Student: A lone tyrosine sits among the glutamates and aliphatic side chains of a helical patch on this target, the 50S ribosomal protein L29 from Eubacteriales. What would an antibody Fv need to bind there?

The target sequence is: MADYHSLSKSELQEKLKEQQDLLEEVTEERMIILGQENLHLSSKLVTKYQDELNEIKENISKIEKLLEIIE

The starting Fv is: VH: QVQLQQSGPELVRPGVSVKISCKGSGHTFTYRWMHWVRQSHVKSLEWIGVITLKHIDSNYNQRFKGKATMTVDKSSSTAYLELARLTSEDSAIYYCSRGDHKHPTRMSYWGQGTTLTVSS VL: DIMLTQSPLSLPVSLGDQASISCRSSQGLQSNNGNNLLEWYLQKPGQSPKLLIYKASKRESGVPDRFSGSGSGTDFILKISRVEAEDLGVYYCFQYFQSPFTFGGGTKLEIK

In silico complex, binder last:
Amino acid sequence: MADYHSLSKSELQEKLKEQQDLLEEVTEERMIILGQENLHLSSKLVTKYQDELNEIKENISKIEKLLEIIE
Amino acid sequence: QVQLQQSGPELVRPGVSVKISCKGSGHTFTYRWMHWVRQSHVKSLEWIGVITLKHIDSNYNQRFKGKATMTVDKSSSTAYLELARLTSEDSAIYYCSRGDHKHPTRMSYWGQGTTLTVSS
Amino acid sequence: DIMLTQSPLSLPVSLGDQASISCRSSQGLQSNNGNNLLEWYLQKPGQSPKLLIYKASKRESGVPDRFSGSGSGTDFILKISRVEAEDLGVYYCFQYFQSPFTFGGGTKLEIK
Repeated sequence: MADYHSLSKSELQEKLKEQQDLLEEVTEERMIILGQENLHLSSKLVTKYQDELNEIKENISKIEKLLEIIE
Repeated sequence: QVQLQQSGPELVRPGVSVKISCKGSGHTFTYRWMHWVRQSHVKSLEWIGVITLKHIDSNYNQRFKGKATMTVDKSSSTAYLELARLTSEDSAIYYCSRGDHKHPTRMSYWGQGTTLTVSS
Repeated sequence: DIMLTQSPLSLPVSLGDQASISCRSSQGLQSNNGNNLLEWYLQKPGQSPKLLIYKASKRESGVPDRFSGSGSGTDFILKISRVEAEDLGVYYCFQYFQSPFTFGGGTKLEIK
């Protein structure tokens, strides 16, 4: 787990952008991978993507909260 | 910086198999997509497939099912492309390519290419 | 399979000219996020392809701002505002909307 509490405002802003970009990319990856006609949807694969997306969203929320407190 | 170093050129007879390697450096732990692409004079650029490293899943162009096999050795940060039952039509330059953990779907980094010549 | 049709096949230019290269897809490339899953690559002689534009209109890091991408759905254009010698080579569009992912046939940018 990343420790955001020790980061400066500029470091937090950089990490936020990184997580937002990753959210977009993983969302697209999921749509491409899970949308393939020949893929029999595995509950494992669906769950793996959902867990990853949830983790990224949680990181974004943590960083946004810290940025609000600093200001 | 990410670098992809491919194995050297191959000159082989028809009917054999060959295994091309693609070794990553830099941020190799964060691989998400590793693409394989070939380029021939006749068909130009053809996408062979992609292997996703986070969830360990492979997606092949149907034209290469049974011909190509993609694998990865995470401990050595090396991806492999095995080509079976080679014919002269498989003569091409073979590339690996990938993104990084921030931009996994882009082909931002390319290997130098591996020339395969299948002489009949 | 999604077919990408590029035009022209060859584009002779003088240095300093504006150039436009077209890529037409046999079906729409826009994801549910609104992103067009279309990329542009330049391959110079003897080199691997190099990514220029992703998501139809966004420049990859280190790509000069004289390169711009536009278009949506099925029709995409790459523009070079002032061609320089380092821009010469073959340009390919590429889609990753649907497997198998496919490249266009290429457009050769060359000196008149």

Tutor: We can follow mutations, comparing each trial with the best design so far, the reference. Every structure and binding outcome here is computed, with nothing measured. Numbering runs sequentially along each chain, with no antibody scheme. Binder residues are marked heavy or light; the rest are the target's.

Student: What does heavy His101Leu + light Asn35Lys do, in CDR-H3 and CDR-L1?

Tutor: The starting Fv has no reliable pose, so its residues have no known contacts. Predicted binding is unchanged. Light Lys35 forms a salt bridge with Glu24, while heavy Leu101 finds no lasting partner.

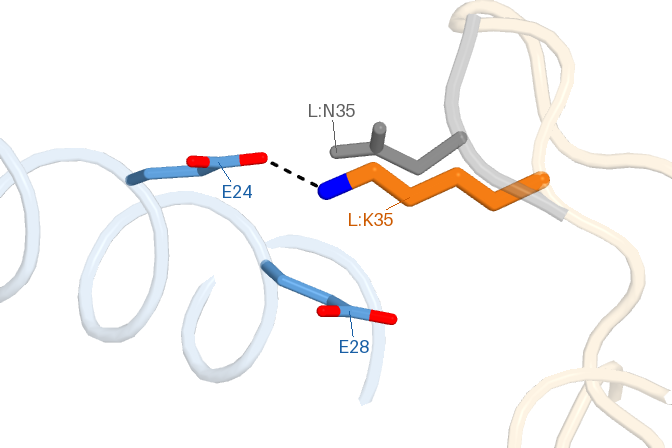
Light Asn35Lys is shown near Glu24 and Glu28, with the old side chain gray, the new one orange and target residues blue. In every panel, a dashed line is a polar contact in that particular model; a bond that most other predictions lack is treated as absent in the text.

Student: And heavy Asn59Ser, in CDR-H2?

Tutor: The calculation is indifferent to this shorter polar side chain, and the pose stays uncertain.

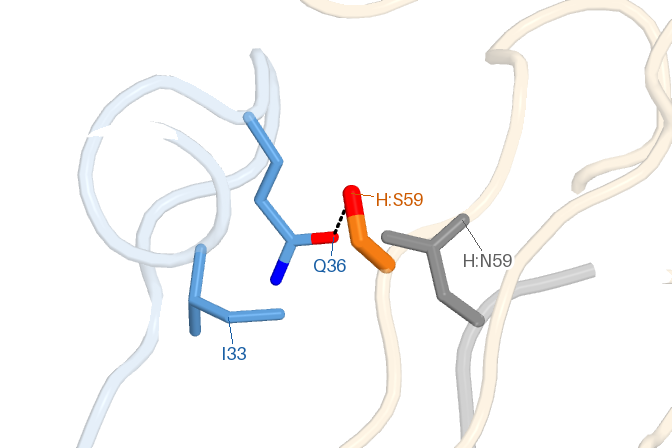
Heavy Asn59Ser is shown with Ile33 and Gln36.

Student: What about light Leu37Asn, in CDR-L1?

Tutor: It is computed to be neutral, again without a trustworthy pose.

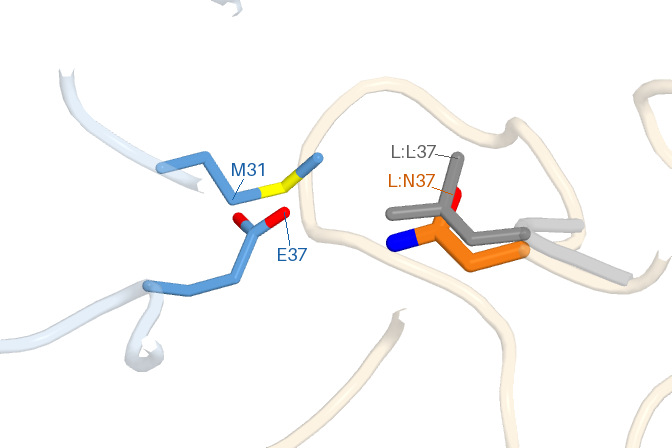
Light Leu37Asn is shown with Met31 and Glu37, the old binder overlaid on the new pose.

Student: Heavy Trp33Arg puts a positive charge in CDR-H1. What follows?

Tutor: It is neither favored nor disfavored. The arginine lies against Glu29 without forming a salt bridge.

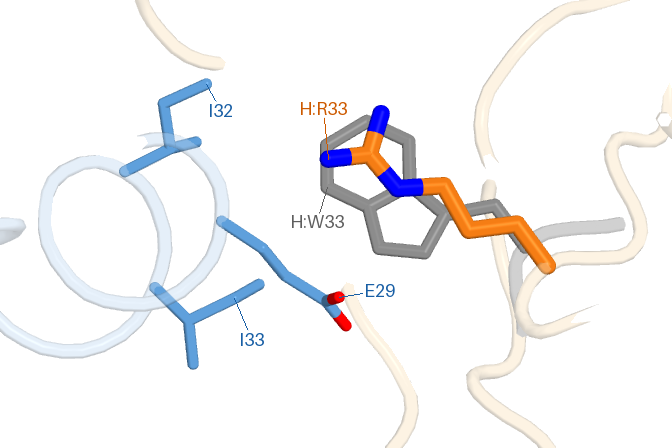
Heavy Trp33Arg is shown with Glu29, Ile32 and Ile33.

Student: How does heavy His55Tyr + heavy Lys102Glu fare, in CDR-H2 and CDR-H3?

Tutor: Predicted binding stays level, and neither new residue can be placed with confidence.

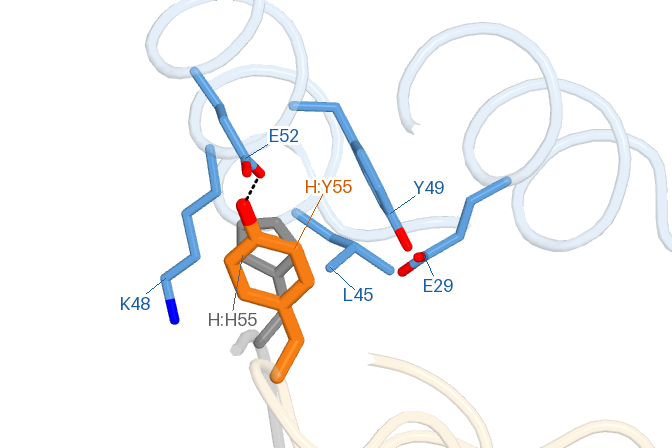
Heavy His55Tyr is shown with Glu29, Leu45, Lys48, Tyr49 and Glu52.

Student: And heavy His101Thr + heavy Thr105Ile, both in CDR-H3?

Tutor: The calculation sees no real difference, and the docking remains unresolved.

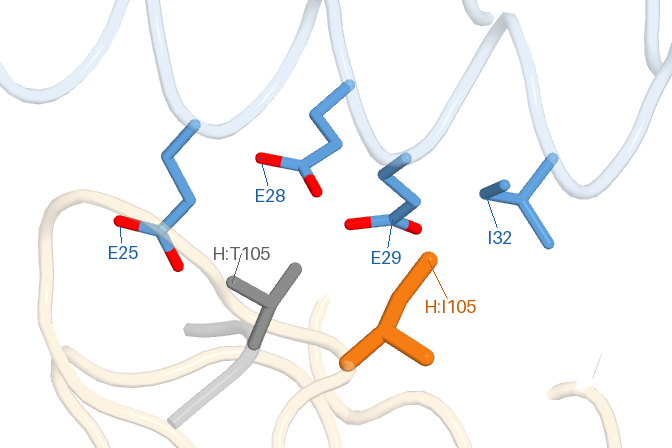
Heavy Thr105Ile is shown with Glu25, Glu28, Glu29 and Ile32.

Student: What about heavy Asp57Ala, in CDR-H2?

Tutor: The aspartate has no known contacts either. The mutant is a better predicted binder and becomes the reference. Heavy Ala57 rests against Leu45. A methyl group probably suits this hydrophobic spot better than a carboxylate, which is costly to bury and may be repelled by the acidic target.

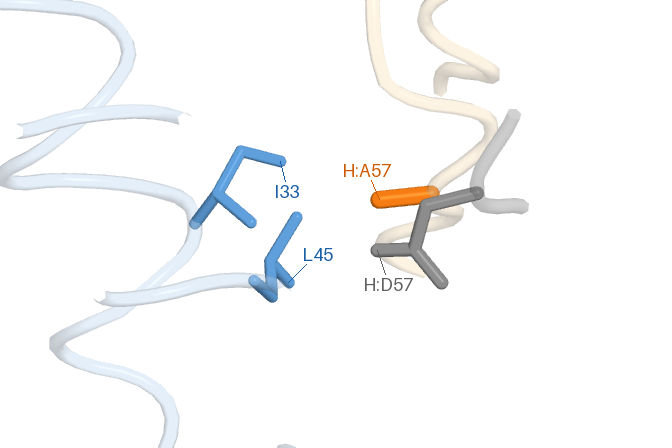
Heavy Asp57Ala is shown with Ile33 and Leu45.

Student: On that background, what does heavy His55Tyr + heavy Thr105Asn do?

Tutor: Heavy His55 packs against Lys48 and Tyr49 and hydrogen-bonds to Glu52, while heavy Thr105 only grazes Glu28. The pair is predicted to stabilize the complex greatly and is carried forward.

Heavy Tyr55 keeps the histidine's contacts and adds Leu45. Heavy Asn105 lies against Glu25, with hydrogen bonds involving the backbone of each. Nearby, heavy Lys54 gains a salt bridge to Glu52, heavy Ala57 moves from Leu45 to Ile33, and heavy Asn59 meets Ile32. The larger ring and the amide may secure two loops at once, but neither can be credited alone, and the tyrosine brought no computed gain in its earlier pairing.

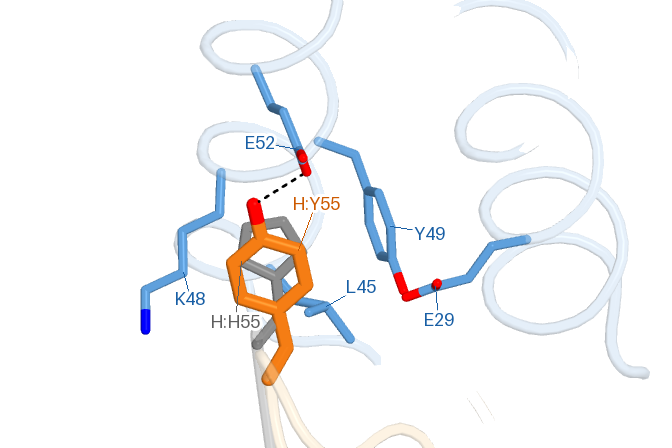
Heavy His55Tyr is shown with Glu29, Leu45, Lys48, Tyr49 and Glu52.

Student: What happens with heavy Asn59Tyr + light Lys55Asp?

Tutor: Heavy Asn59 touches Ile32 and Gln36 and hydrogen-bonds to the Ile32 backbone. Light Lys55, in CDR-L2, pairs with Glu24. The change is computed to be unfavorable. The tyrosine keeps the packing but loses the hydrogen bond, and the aspartate holds no contact, as one might expect of an acid facing glutamates. Either loss could be responsible.

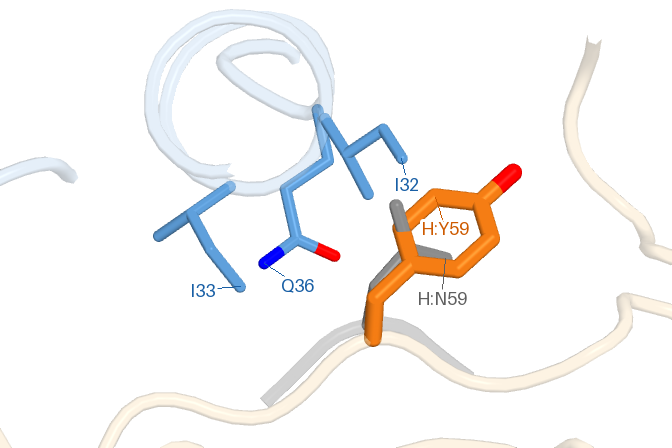
Heavy Asn59Tyr is shown with Ile32, Ile33 and Gln36.

Student: And heavy Ser58Thr + heavy Asn105Thr?

Tutor: Heavy Ser58 bonds to Gln36 through its backbone, and heavy Asn105 holds Glu25. This is a poorer predicted binder. Both threonines still hydrogen-bond to those partners, and light Lys55 gains a salt bridge to Glu28. However, heavy position 105 no longer packs against Glu25, and heavy Ala57 leaves Ile33. Looser packing may be the cost, though either mutation could cause it.

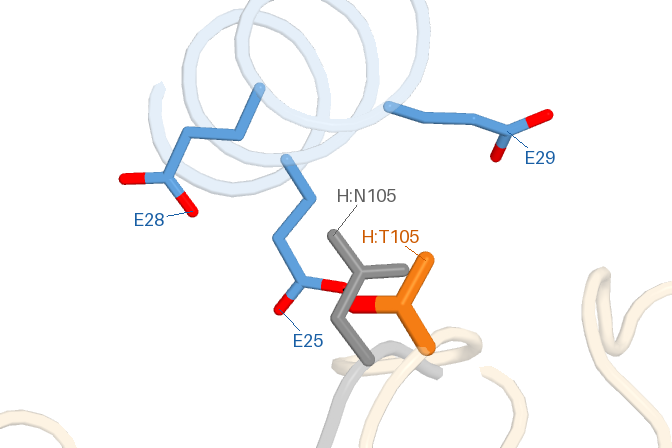
Heavy Asn105Thr is shown with Glu25, Glu28 and Glu29.

Student: What about heavy Ser58Ala alone?

Tutor: Starting from that same bond to Gln36, predicted binding holds steady. Alanine keeps the backbone bond, so the hydroxyl seems dispensable.

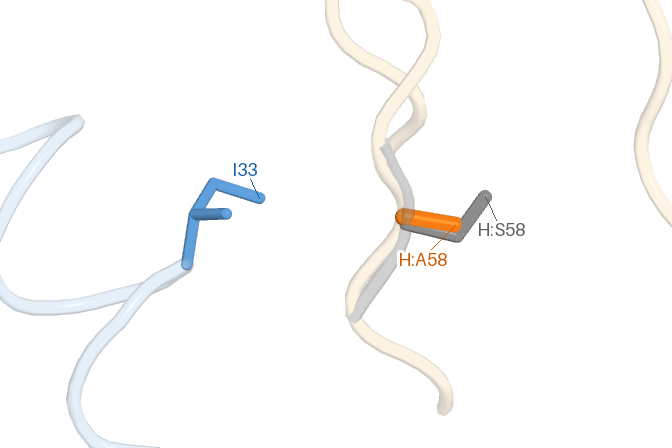
Heavy Ser58Ala is shown with Ile33.

Student: And light Asn33Thr, in CDR-L1?

Tutor: The asparagine hydrogen-bonds to Glu24. Replacing it is computed to be neutral. Threonine packs against Glu24 instead, while heavy His103 gains packing with Glu25 and light Leu37 with Glu28, perhaps offsetting the lost bond.

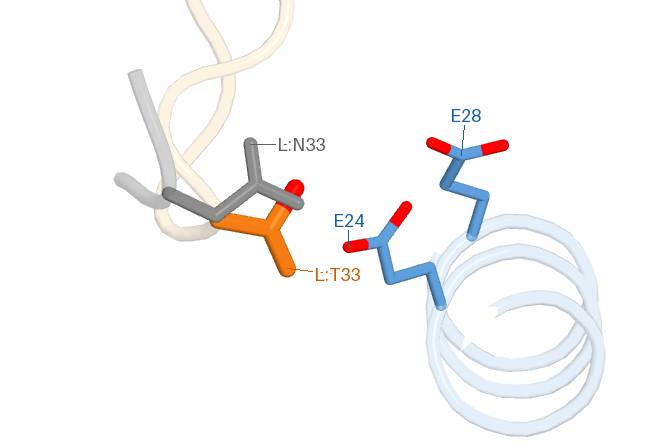
Light Asn33Thr is shown with Glu24 and Glu28.

Student: What does heavy Arg32Pro do, in CDR-H1?

Tutor: The arginine forms salt bridges with Glu29 and Glu52. Predicted binding is about the same without it. Proline makes no lasting contact, and the pose shifts. Heavy Lys54 picks up Glu29, heavy Trp33 reaches Ile33 and heavy Ala57 reaches Leu45. Meanwhile, the bonds from heavy Trp33 to Glu29 and heavy Ser58 to Gln36 disappear, as does heavy Thr52's packing on Glu29. The new arrangement may compensate for the losses.

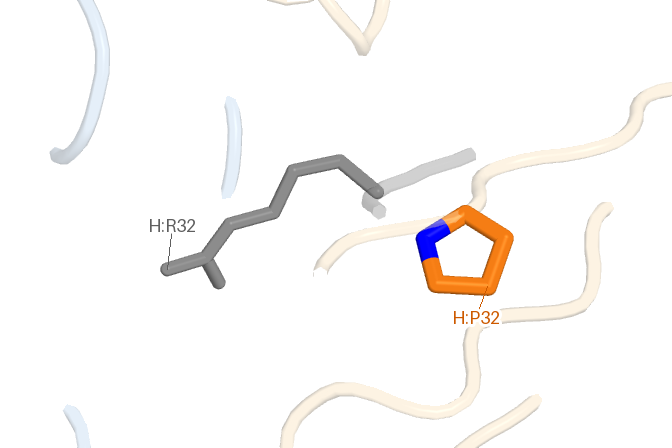
Heavy Arg32Pro is shown with the old binder overlaid on the new pose and no target residue near enough to draw.

Student: And heavy Arg32Asn?

Tutor: The same two salt bridges are at stake, and this mutation is disfavored by the calculation. Asparagine finds no partner, and heavy His103 loses its hydrogen bond to Glu25, although heavy Lys54 gains Glu29 and light Lys55 gains Glu28. Proline also removes the charge, so that alone cannot explain it. The bridges probably matter unless a shifted pose makes up for them.

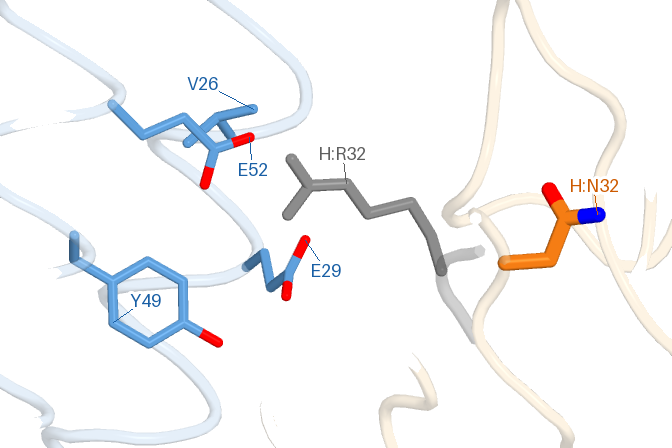
Heavy Arg32Asn is shown with Val26, Glu29, Tyr49 and Glu52.

Student: How does heavy Ala57Gly + heavy Asn105Asp fare?

Tutor: The alanine touches Ile33, and the asparagine holds Glu25. The pair is predicted to destabilize the complex severely, and no reliable pose remains. Glycine removes a methyl and adds flexibility, while aspartate brings negative charge toward a cluster of glutamates. Both are plausible causes.

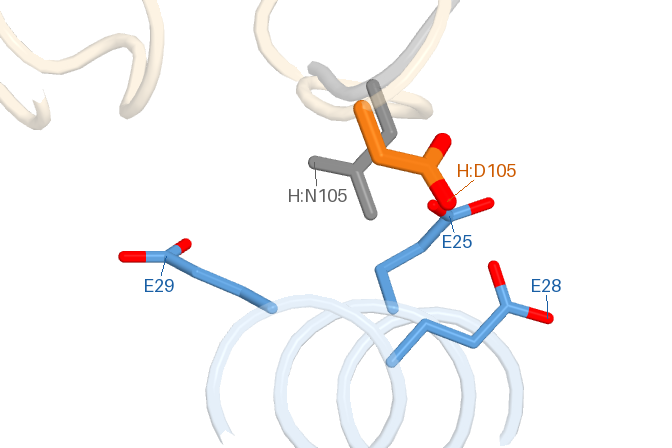
Heavy Asn105Asp is shown with Glu25, Glu28 and Glu29.

Student: What about heavy Pro104Arg, in CDR-H3?

Tutor: The proline packs against Glu25. Arginine is favored by the calculation and joins the reference. It keeps that packing, reaches Leu22, and adds a salt bridge and a backbone hydrogen bond to Glu25. Heavy Arg106 now pairs with Glu28, and heavy Trp33 packs against it too, while heavy His103 and the heavy Asn105 backbone give up bonds to Glu25. Arginine likely fits because it offers a long aliphatic stem, a positive tip and the backbone NH that proline lacks.

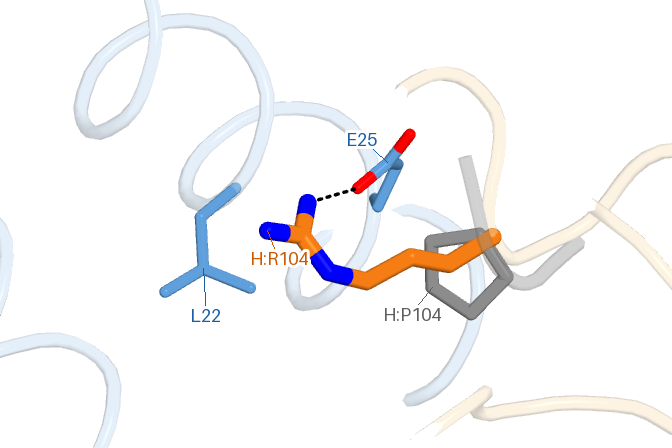
Heavy Pro104Arg is shown with Leu22 and Glu25.

Student: And light Ser99Pro, in CDR-L3?

Tutor: The serine lies against Ile32. The swap leaves predicted binding essentially unchanged. Proline makes the same contact, so the reference stands.

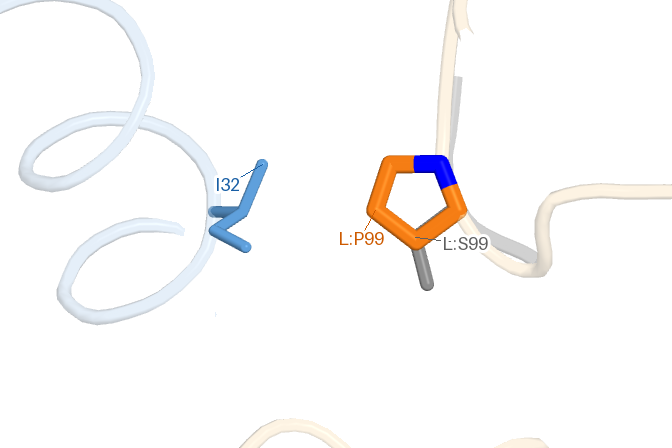
Light Ser99Pro is shown with Ile32.

Student: Which design is best overall?

Tutor: The one with heavy His55Tyr + Asp57Ala + Pro104Arg + Thr105Asn. It is a far better predicted binder than the start, with a confidently modelled interface.

Its sequence is: VH: QVQLQQSGPELVRPGVSVKISCKGSGHTFTYRWMHWVRQSHVKSLEWIGVITLKYIASNYNQRFKGKATMTVDKSSSTAYLELARLTSEDSAIYYCSRGDHKHRNRMSYWGQGTTLTVSS VL: DIMLTQSPLSLPVSLGDQASISCRSSQGLQSNNGNNLLEWYLQKPGQSPKLLIYKASKRESGVPDRFSGSGSGTDFILKISRVEAEDLGVYYCFQYFQSPFTFGGGTKLEIK

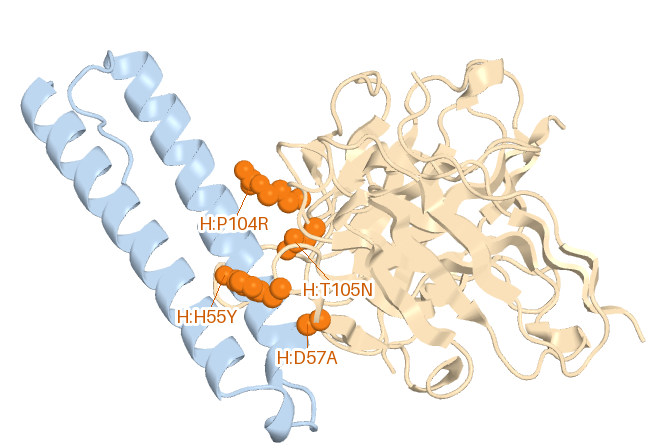
The whole final complex is shown with the target pale blue, the binder pale orange and the side chains that differ from the start as orange spheres.

Student: So what does this target want from a binder?

Tutor: The predictions favor positive charges facing its glutamates: heavy Arg104 at Glu25, heavy Arg106 at Glu28, heavy Arg32 at Glu29 and Glu52, heavy Lys54 at Glu52, and light Lys55 at Glu24. Placement matters, since the trials adding charge at heavy 33 and light 35 show no computed gain.

They also favor close packing, with heavy Tyr55 against Leu45, Lys48 and Tyr49, a small nonpolar heavy Ala57 at Ile33, and heavy Trp33 and light Phe101 around Ile32. Neutral amides at heavy 59 and 105 bond to the target's backbone, though their individual worth is unresolved. Heavy 58, light 33 and light 99 tolerate the single swaps tried.

The predictions argue against aspartate at heavy 57 and asparagine at heavy 32. Less certainly, because these come in pairs, they discourage acids at heavy 105 or light 55, glycine at heavy 57, tyrosine at heavy 59, and threonines at heavy 58 and 105.